# Mutating a minibinder against translation initiation factor IF-3

The target was translation initiation factor IF-3 from Enterobacterales.

Target sequence: MRLTNLNGDSMGIVNLKDALTEAKACGVDLVEISPNADPPVCKIMNYGKFLYERSKTLKRQKKKQKVIHIKEIKFRPSTEEGDYKVKLRNLIRFLKEGNKVKITLRFRGREMAHQYIGRNLLLRIKQDLDTISIVEFFPTRIEGRQMVMMLSPKKI

Starting binder sequence: PPDFEFFQYGNVILIAIADLDLDIVERNRRRARRFARRNPDLNIIIVYHQGPFTEELLELFREYVEAQ

Co-folded model of the target and the binder:
């Protein structure tokens, strides 16, 4: 990762361990601003102070959209009915609390040959939560031995 | 306390990773970077935080995103 220190000086390309060590030595945070860059771009800073200074000119705290938590629940293609119901109950609770949910379906070994079971499970979850959720993302295929679905809560 | 959290406001995702043991941080960073690669249209920021990620900081995050 390309690192900029607390003083704004470039430290070149460093590994994660050295970047975290430097941030800890300064008593501040490590912030990865461009995780998709090659190399990723990071800065050492007090993130709370950074946010405060950037936003202090705007004292508008009106009915702005709240920060949304994303809760993750993991399933397997062969999830049993009892386990499904427990996890579904948790998904309902998270959605009713105003959280988005990330549903991760992991495939193992021979399960990869039966991807339709995973798709059918995700369709079941979507249907069971249809009255309280909106599908933001439904996976079209397996990527990295996973299928990921994102649901947001309907407005209360 | 959670060692890996997502926070969203608009199209910006803040991923908070607690600065714990290096092995845990590395695992969580790989997880965060995978999410970032799969969602190139989202503006993703990863913070390796030393202190607690409080409601006050989340309010500042919301204000920051709106000021942009």

All structures and binding effects described here came from computation, not measurement.

## Design 1: R29M, I44E and E63N

One would expect the R29M/I44E/E63N variant to bind far more weakly than the starting binder, which remained the working design. The mutations removed a salt bridge from Arg29 in the binder's first helix to target Glu32, placed a charge where Ile44 had met target Pro35, and shortened the side chain hydrogen-bonded to target Ser55. No reliable complex emerged, and any of these changes could have contributed.

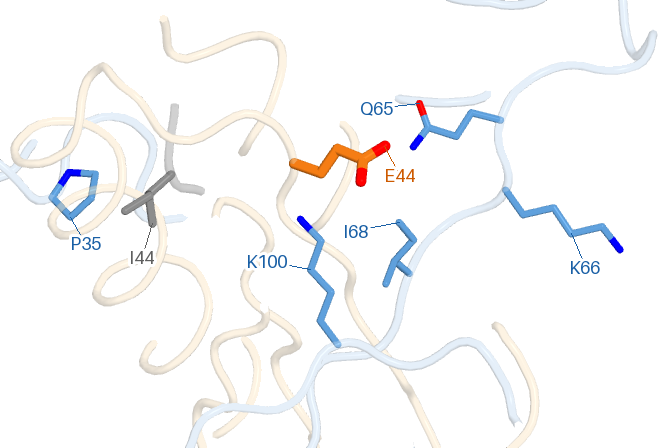
I44E overlaid on the earlier pose, with the old side chain gray, the new one orange and target residues, including Pro35, blue. Dashes in these pictures mark polar contacts in a single prediction; the discussion ignores those that don't recur across predictions.

## Design 2: F7E, R38E and E63A

The predicted effect of F7E, R38E and E63A on binding was roughly neutral. As the binder shifted, its residue 7 left target His69, and its Glu38 faced a like charge in target Glu143. Binder residue 63 exchanged its hydrogen bond for packing against target Phe50 and Arg54, perhaps compensating. None was retained.

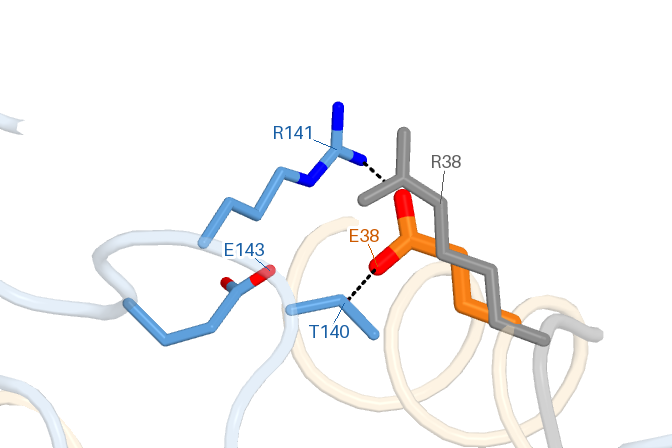
R38E near target Thr140, Arg141 and Glu143, with the old binder overlaid on the new pose.

## Design 3: Y9V, Y48E and E63A

Against the target, the Y9V/Y48E/E63A variant was predicted to perform worse than the working design. Binder Tyr48, on the third strand, had lain against target Leu16, Leu20 and Leu30 and hydrogen-bonded to Glu32. Glutamate probably suited neither the leucines nor that acid, although replacing binder Tyr9, which had touched target Gln65, may also have mattered. The variant could not be placed confidently and was dropped.

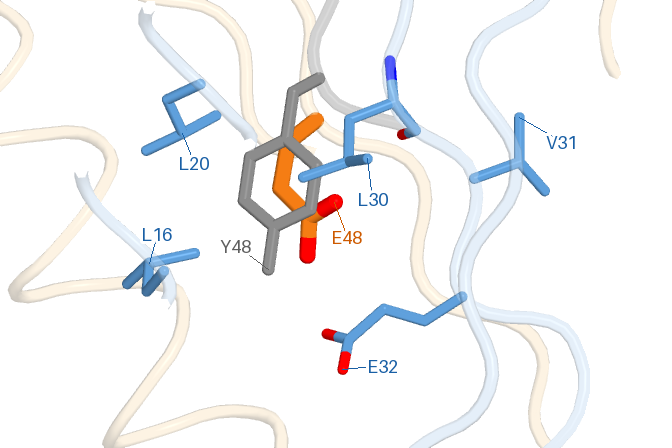
Y48E among target Leu16, Leu20, Leu30 and Glu32.

## Design 4: I46L, F61A and R62E

One would expect the I46L/F61A/R62E variant to bind about as tightly as the working design. Binder Leu46 preserved the backbone hydrogen bond to target Glu32 and the packing against Glu32 and Pro35. In the binder's second helix, Phe61 had made little contact, while R62E gave up target Lys64 and Val67. The working design was unchanged.

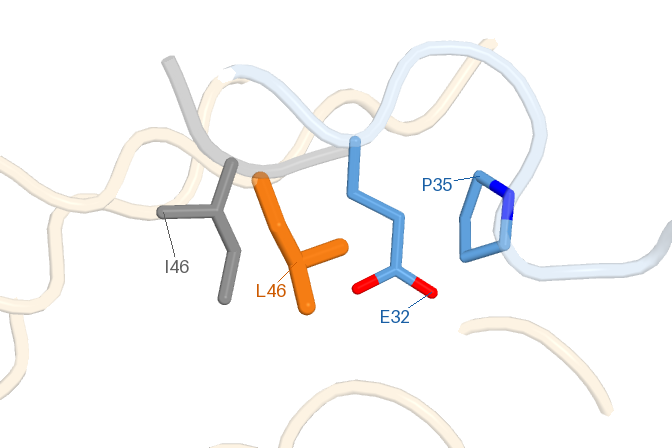
I46L beside target Glu32 and Pro35.

## Design 5: R37G, R38T and Y48R

The computed effect of R37G, R38T and Y48R on binding was detrimental, and they were discarded. No dependable pose was found. Arginine at binder position 48 plausibly covered the target's leucines less well than an aromatic ring. Glycine and threonine might also have loosened the first helix where it had met target Asn36 and Glu143.

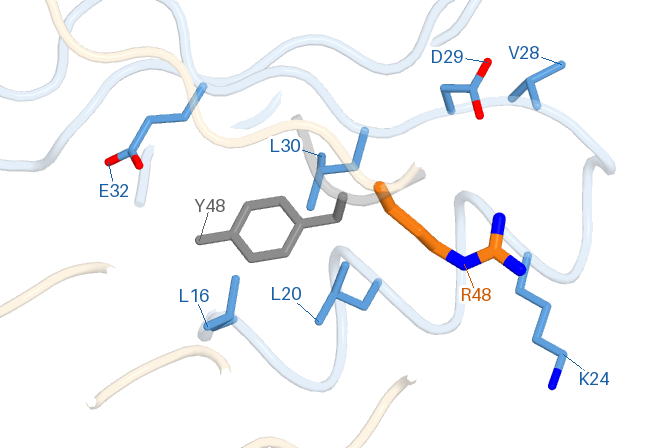
Y48R near target Leu16, Leu20, Leu30 and Glu32.

## Design 6: Q8L, V25Q and L60V

The Q8L/V25Q/L60V variant performed worse than the working design in the predictions and was set aside. Binder Leu8 could not reproduce a side-chain hydrogen bond to target Lys100, Gln25 made a contact with target Leu20 polar, and Val60 offered less reach toward target Leu51 and Tyr52. With the pose uncertain, each remained only a possible cause.

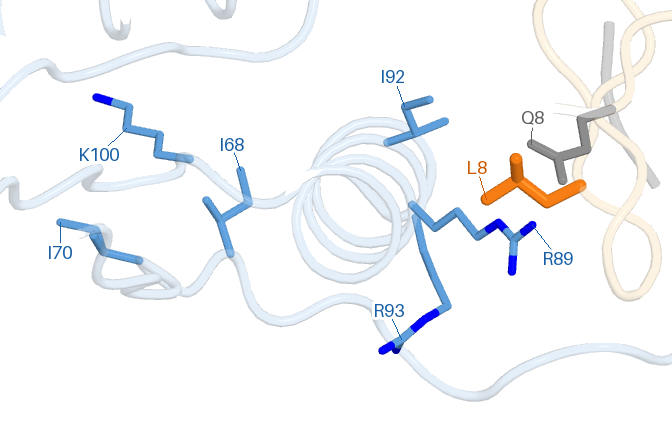
Q8L near target Ile68, Ile70 and Lys100.

## Design 7: D19Q, I44F and V47K

One would expect the D19Q/I44F/V47K variant to bind much as the working design did. Binder Gln19 reached target Leu20, and Lys47 formed a salt bridge with target Asp29. However, binder Phe44 only grazed target Pro35, and the first strand lost backbone bonds to target Ile68 and Ile70. Gains and losses may have cancelled, and nothing was kept.

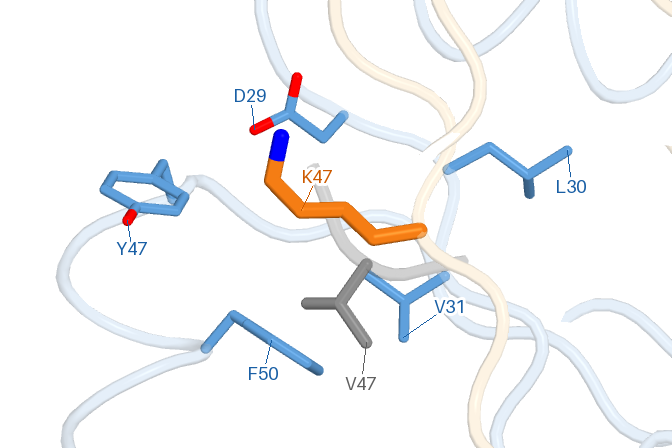
V47K beside target Asp29, Val31 and Tyr47.

## Design 8: L22E and I44T

The predicted effect of L22E and I44T on binding was favorable, and this variant became the working design. Binder residue 22, in the first helix, lost its contact with target Lys17, while Thr44, branched like isoleucine and well suited to a strand, still met target Pro35. The binder shifted, gaining target Phe137 and Met150 but losing backbone bonds to Ile68 and Ile70. The local contacts did not explain the improvement.

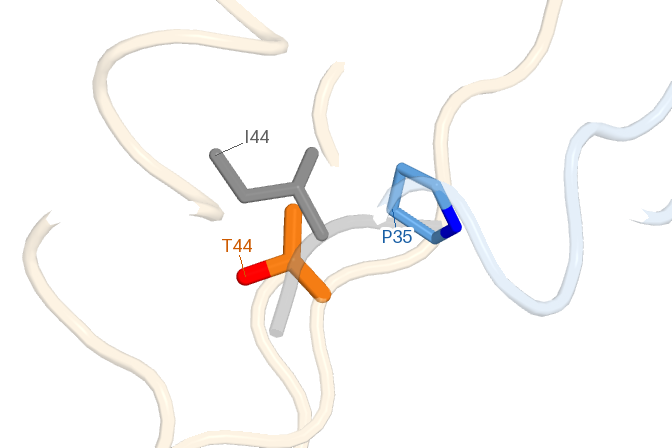
I44T beside target Pro35.

## Design 9: R31H, I46Y and V47T

Against the target, the R31H/I46Y/V47T variant was computed to perform worse than the working design. Binder Arg31 had touched target Phe137 and formed a salt bridge with Glu143; the shorter, largely neutral histidine did neither. Binder Tyr46 and Thr47 kept their strand's contacts, though threonine brought a hydroxyl to the packing against target Val31 and Tyr47. Either change might have been costly, and all three mutations were dropped.

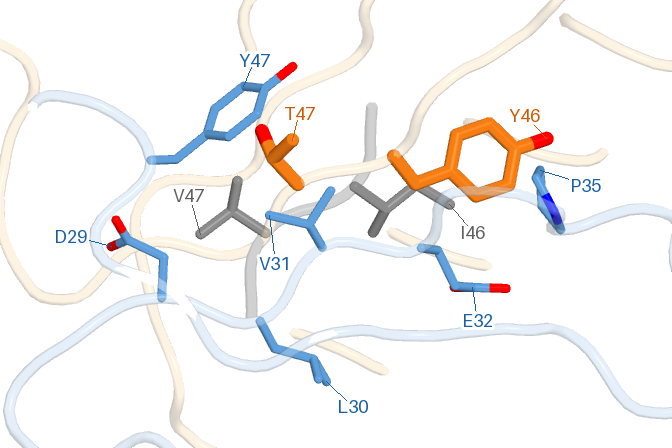
I46Y and V47T near target Val31, Glu32, Pro35 and Tyr47.

## Design 10: R29Y, I45M and Y64F

One would expect the R29Y/I45M/Y64F variant to bind more weakly than the working design, so it was not kept. Binder Tyr29 still touched target Leu16 but lacked the salt bridge to Glu32, a plausible cause. Other contacts changed too: binder residue 45 moved from target Phe50 to Val31 and Tyr47, and residue 64 exchanged target Ser55 for Arg54.

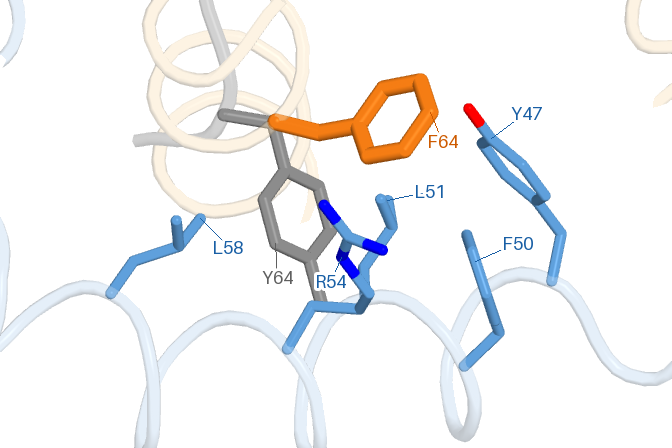
Y64F near target Leu51 and Arg54, with the old binder overlaid on the new pose.

## Design 11: F6S and Y64M

The modelled effect of F6S and Y64M on binding was about neutral, and neither was retained. The small Ser6 on the binder's first strand lost target Met150, suggesting that this contact was dispensable. Binder Met64 lost target Ser55 but still supplied a hydrophobic partner for Leu51.

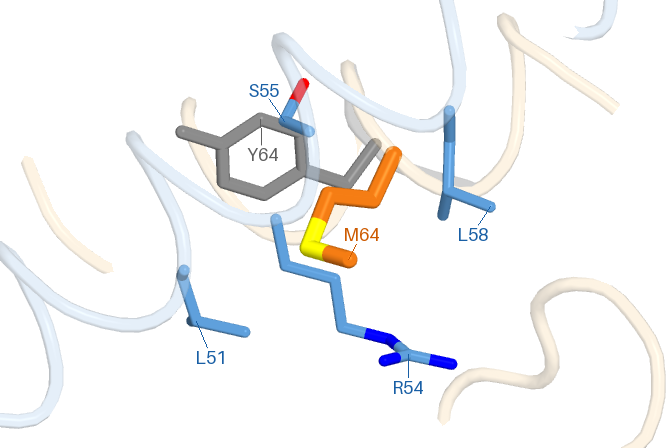
Y64M near target Leu51 and Ser55, with the old binder overlaid on the new pose.

## Design 12: Q50P

The Q50P variant was predicted to perform on par with the working design. Gln50, in a binder loop, had hydrogen-bonded to the backbone of target Ala23 and Val28. Proline could donate no such bonds, but its ring rested against target Lys24, Val28 and Asp29, apparently an even exchange. Glutamine stayed.

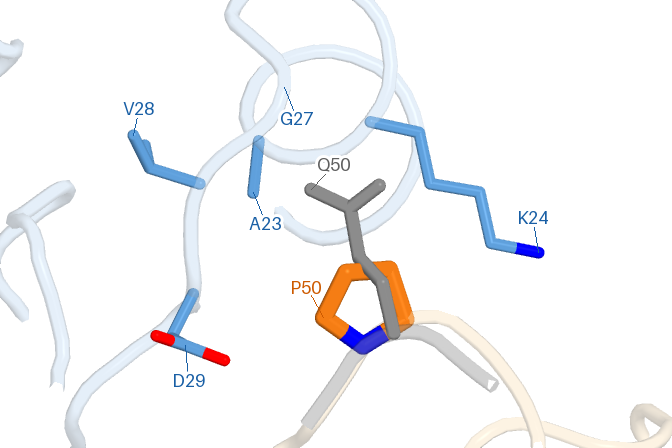
Q50P beside target Ala23, Lys24, Val28 and Asp29.

## Design 13: D3E, N11G and R38K

One would expect the D3E/N11G/R38K variant to bind more tightly than the working design, and all three mutations were carried forward. In the binder's loops, Asp3 had sat near the like-charged target Glu143, and Asn11 had bonded to the backbone of target Lys66; helical Arg38 had made only marginal contact. None of the replacements touched the target steadily. Relief of repulsion may have helped, as may a shift that brought new contacts with target Leu20 and Lys24.

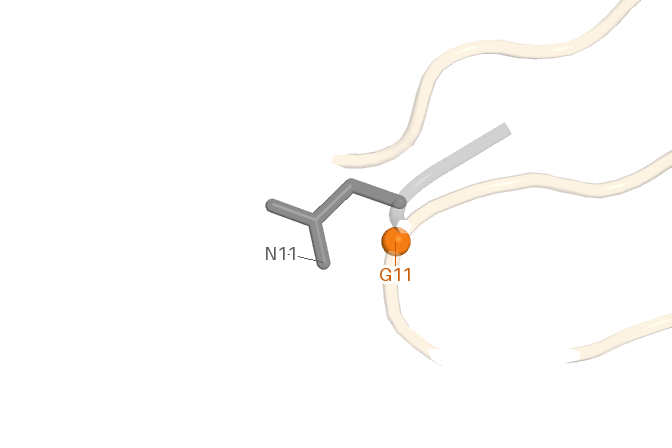
N11G, with the old binder overlaid on the new pose and no target residue close enough to draw.

## Design 14: V25I

The predicted effect of V25I on binding was essentially neutral. Binder Val25 had packed from the first helix against target Leu16 and Leu20, whereas isoleucine merely brushed the latter. Binder Tyr48 and Ile17 picked up those leucines, possibly offsetting the loss. Valine was retained.

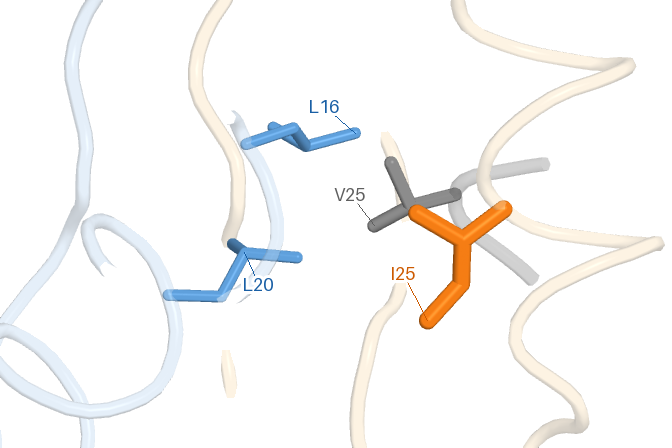
V25I beside target Leu16 and Leu20.

## Design 15: R29P, R37K and F61L

Against the target, the R29P/R37K/F61L variant was predicted to perform worse than the working design and was discarded. Binder Lys37 kept the backbone bond to target Asn36, and Leu61 still met target Tyr47 and Leu51. Suspicion therefore fell on binder Pro29, which lost the salt bridge to target Glu32 and could have distorted the first helix.

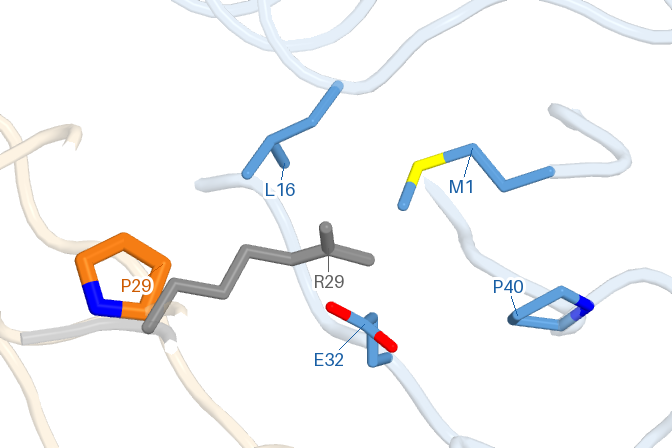
R29P near target Leu16 and Glu32.

## Design 16: V47I and Y64W

One would expect the V47I/Y64W variant to bind more weakly than the working design. Binder Ile47 retained target Val31 and Tyr47, while Trp64 kept target Leu51 but traded Arg54 for Tyr47. Two enlarged side chains thus met the same tyrosine, and crowding may have caused the accompanying loss of contacts with target Leu20 and Lys24. Neither was kept.

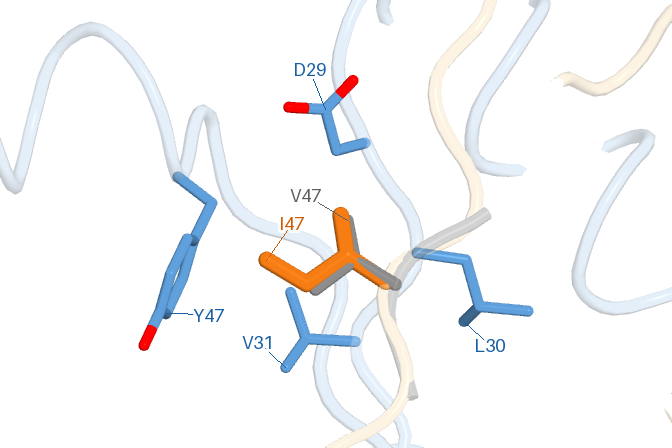
V47I near target Val31 and Tyr47, with the old binder overlaid on the new pose.

## Design 17: L20H, A36V and R37Q

The computed effect of L20H, A36V and R37Q on binding was about neutral, leaving the working design unchanged. Binder loop residue 20 let go of target Leu20, Ala23 and Lys24, and residue 37 lost its bond to target Asn36. That asparagine instead met binder Val36 and Pro40, which perhaps compensated.

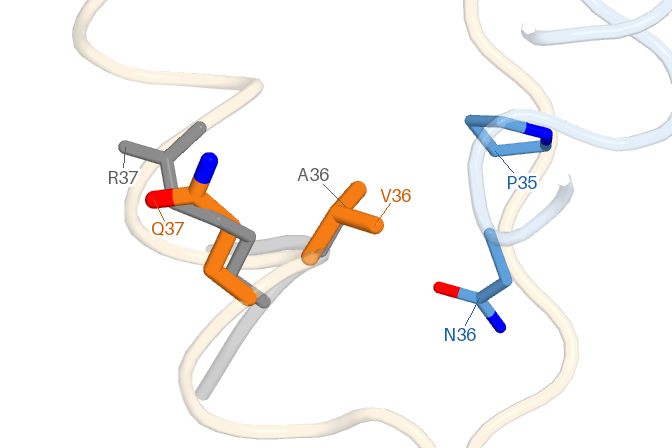
A36V and R37Q near target Pro35 and Asn36, with the old binder overlaid on the new pose.

## Design 18: D19M

The D19M variant was predicted to perform better than the working design and replaced it. Asp19, in a binder loop, had made no lasting contact, whereas methionine lay against target Leu20, Lys24 and Asp29. Its flexible, uncharged chain probably suited the leucine and the hydrocarbon stem of the lysine, while removing an acid near the aspartate. Although some neighboring contacts were lost, this gain could be assigned to a single mutation.

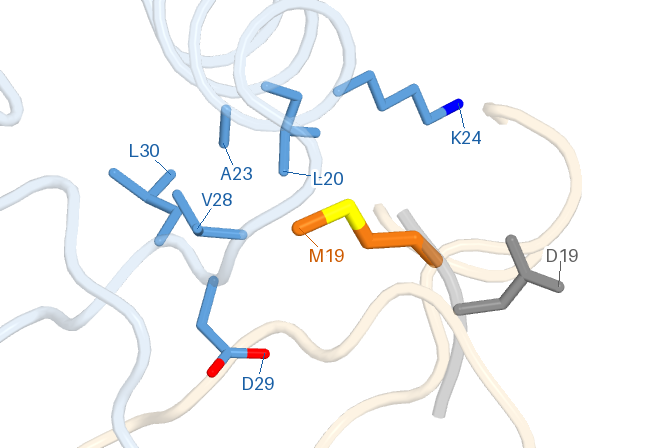
D19M beside target Leu20, Lys24 and Asp29.

## Design 19: I45V, H49Y and F53S

One would expect the I45V/H49Y/F53S variant to bind more tightly than the working design, and all three mutations were adopted. On the binder's third strand, residue 45 remained a marginal contact and residue 49 lost its hydrogen bond to target Asp29. Loop residue 53 had no steady partner before or after. These sites offered no clear explanation, although elsewhere binder Leu14, Val25 and Arg37 regained target Tyr47, Leu20 and Asn36, respectively.

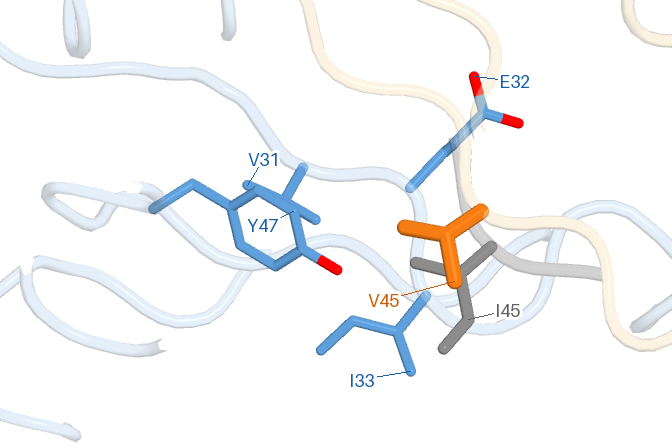
I45V near target Val31, Glu32, Ile33 and Tyr47.

## The final design: D3E, N11G, D19M, L22E, R38K, I44T, I45V, H49Y and F53S

Design 19 was the best overall. It was predicted to bind far better than the starting binder, through a confidently modelled interface.

Final binder sequence: PPEFEFFQYGGVILIAIAMLDEDIVERNRRRARRFARKNPDLNTVIVYYQGPSTEELLELFREYVEAQ

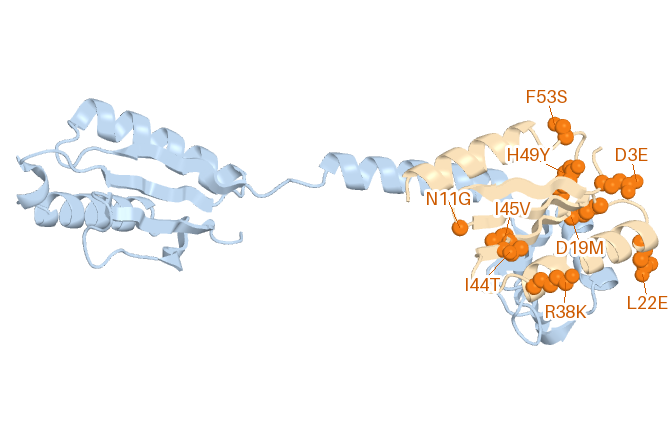
The final complex, with the target pale blue, the binder pale orange and the mutated side chains as orange spheres.

The predictions favored a binder strand paired with the target's, with backbone hydrogen bonds from binder Ile46 to target Glu32 and from binder Tyr48 to target Leu30. Tyrosine appeared well suited to position 48, covering target Leu16, Leu20 and Leu30 while bonding to Glu32. Around this strand, the favored binder had arginine at 29 to pair with target Glu32, a small hydrophobic residue at 25, and methionine at 19 to span target Leu20, Lys24 and Asp29. Its compact Ala36 and Thr44 met target Pro35, while Leu57, Leu60, Tyr64 and Ala67 laid a largely hydrophobic face along the target helix bearing Tyr47, Leu51 and Leu58.

The predictions argued against replacing binder Arg29, putting a charge at 48, or enlarging 47 and 64 together, and they left glutamate at 44 suspect, although each warning came from combined mutations. The first strand's early contacts appeared dispensable. The clearest single preference was for methionine over aspartate at binder position 19, adding nonpolar packing beside an intact strand pairing.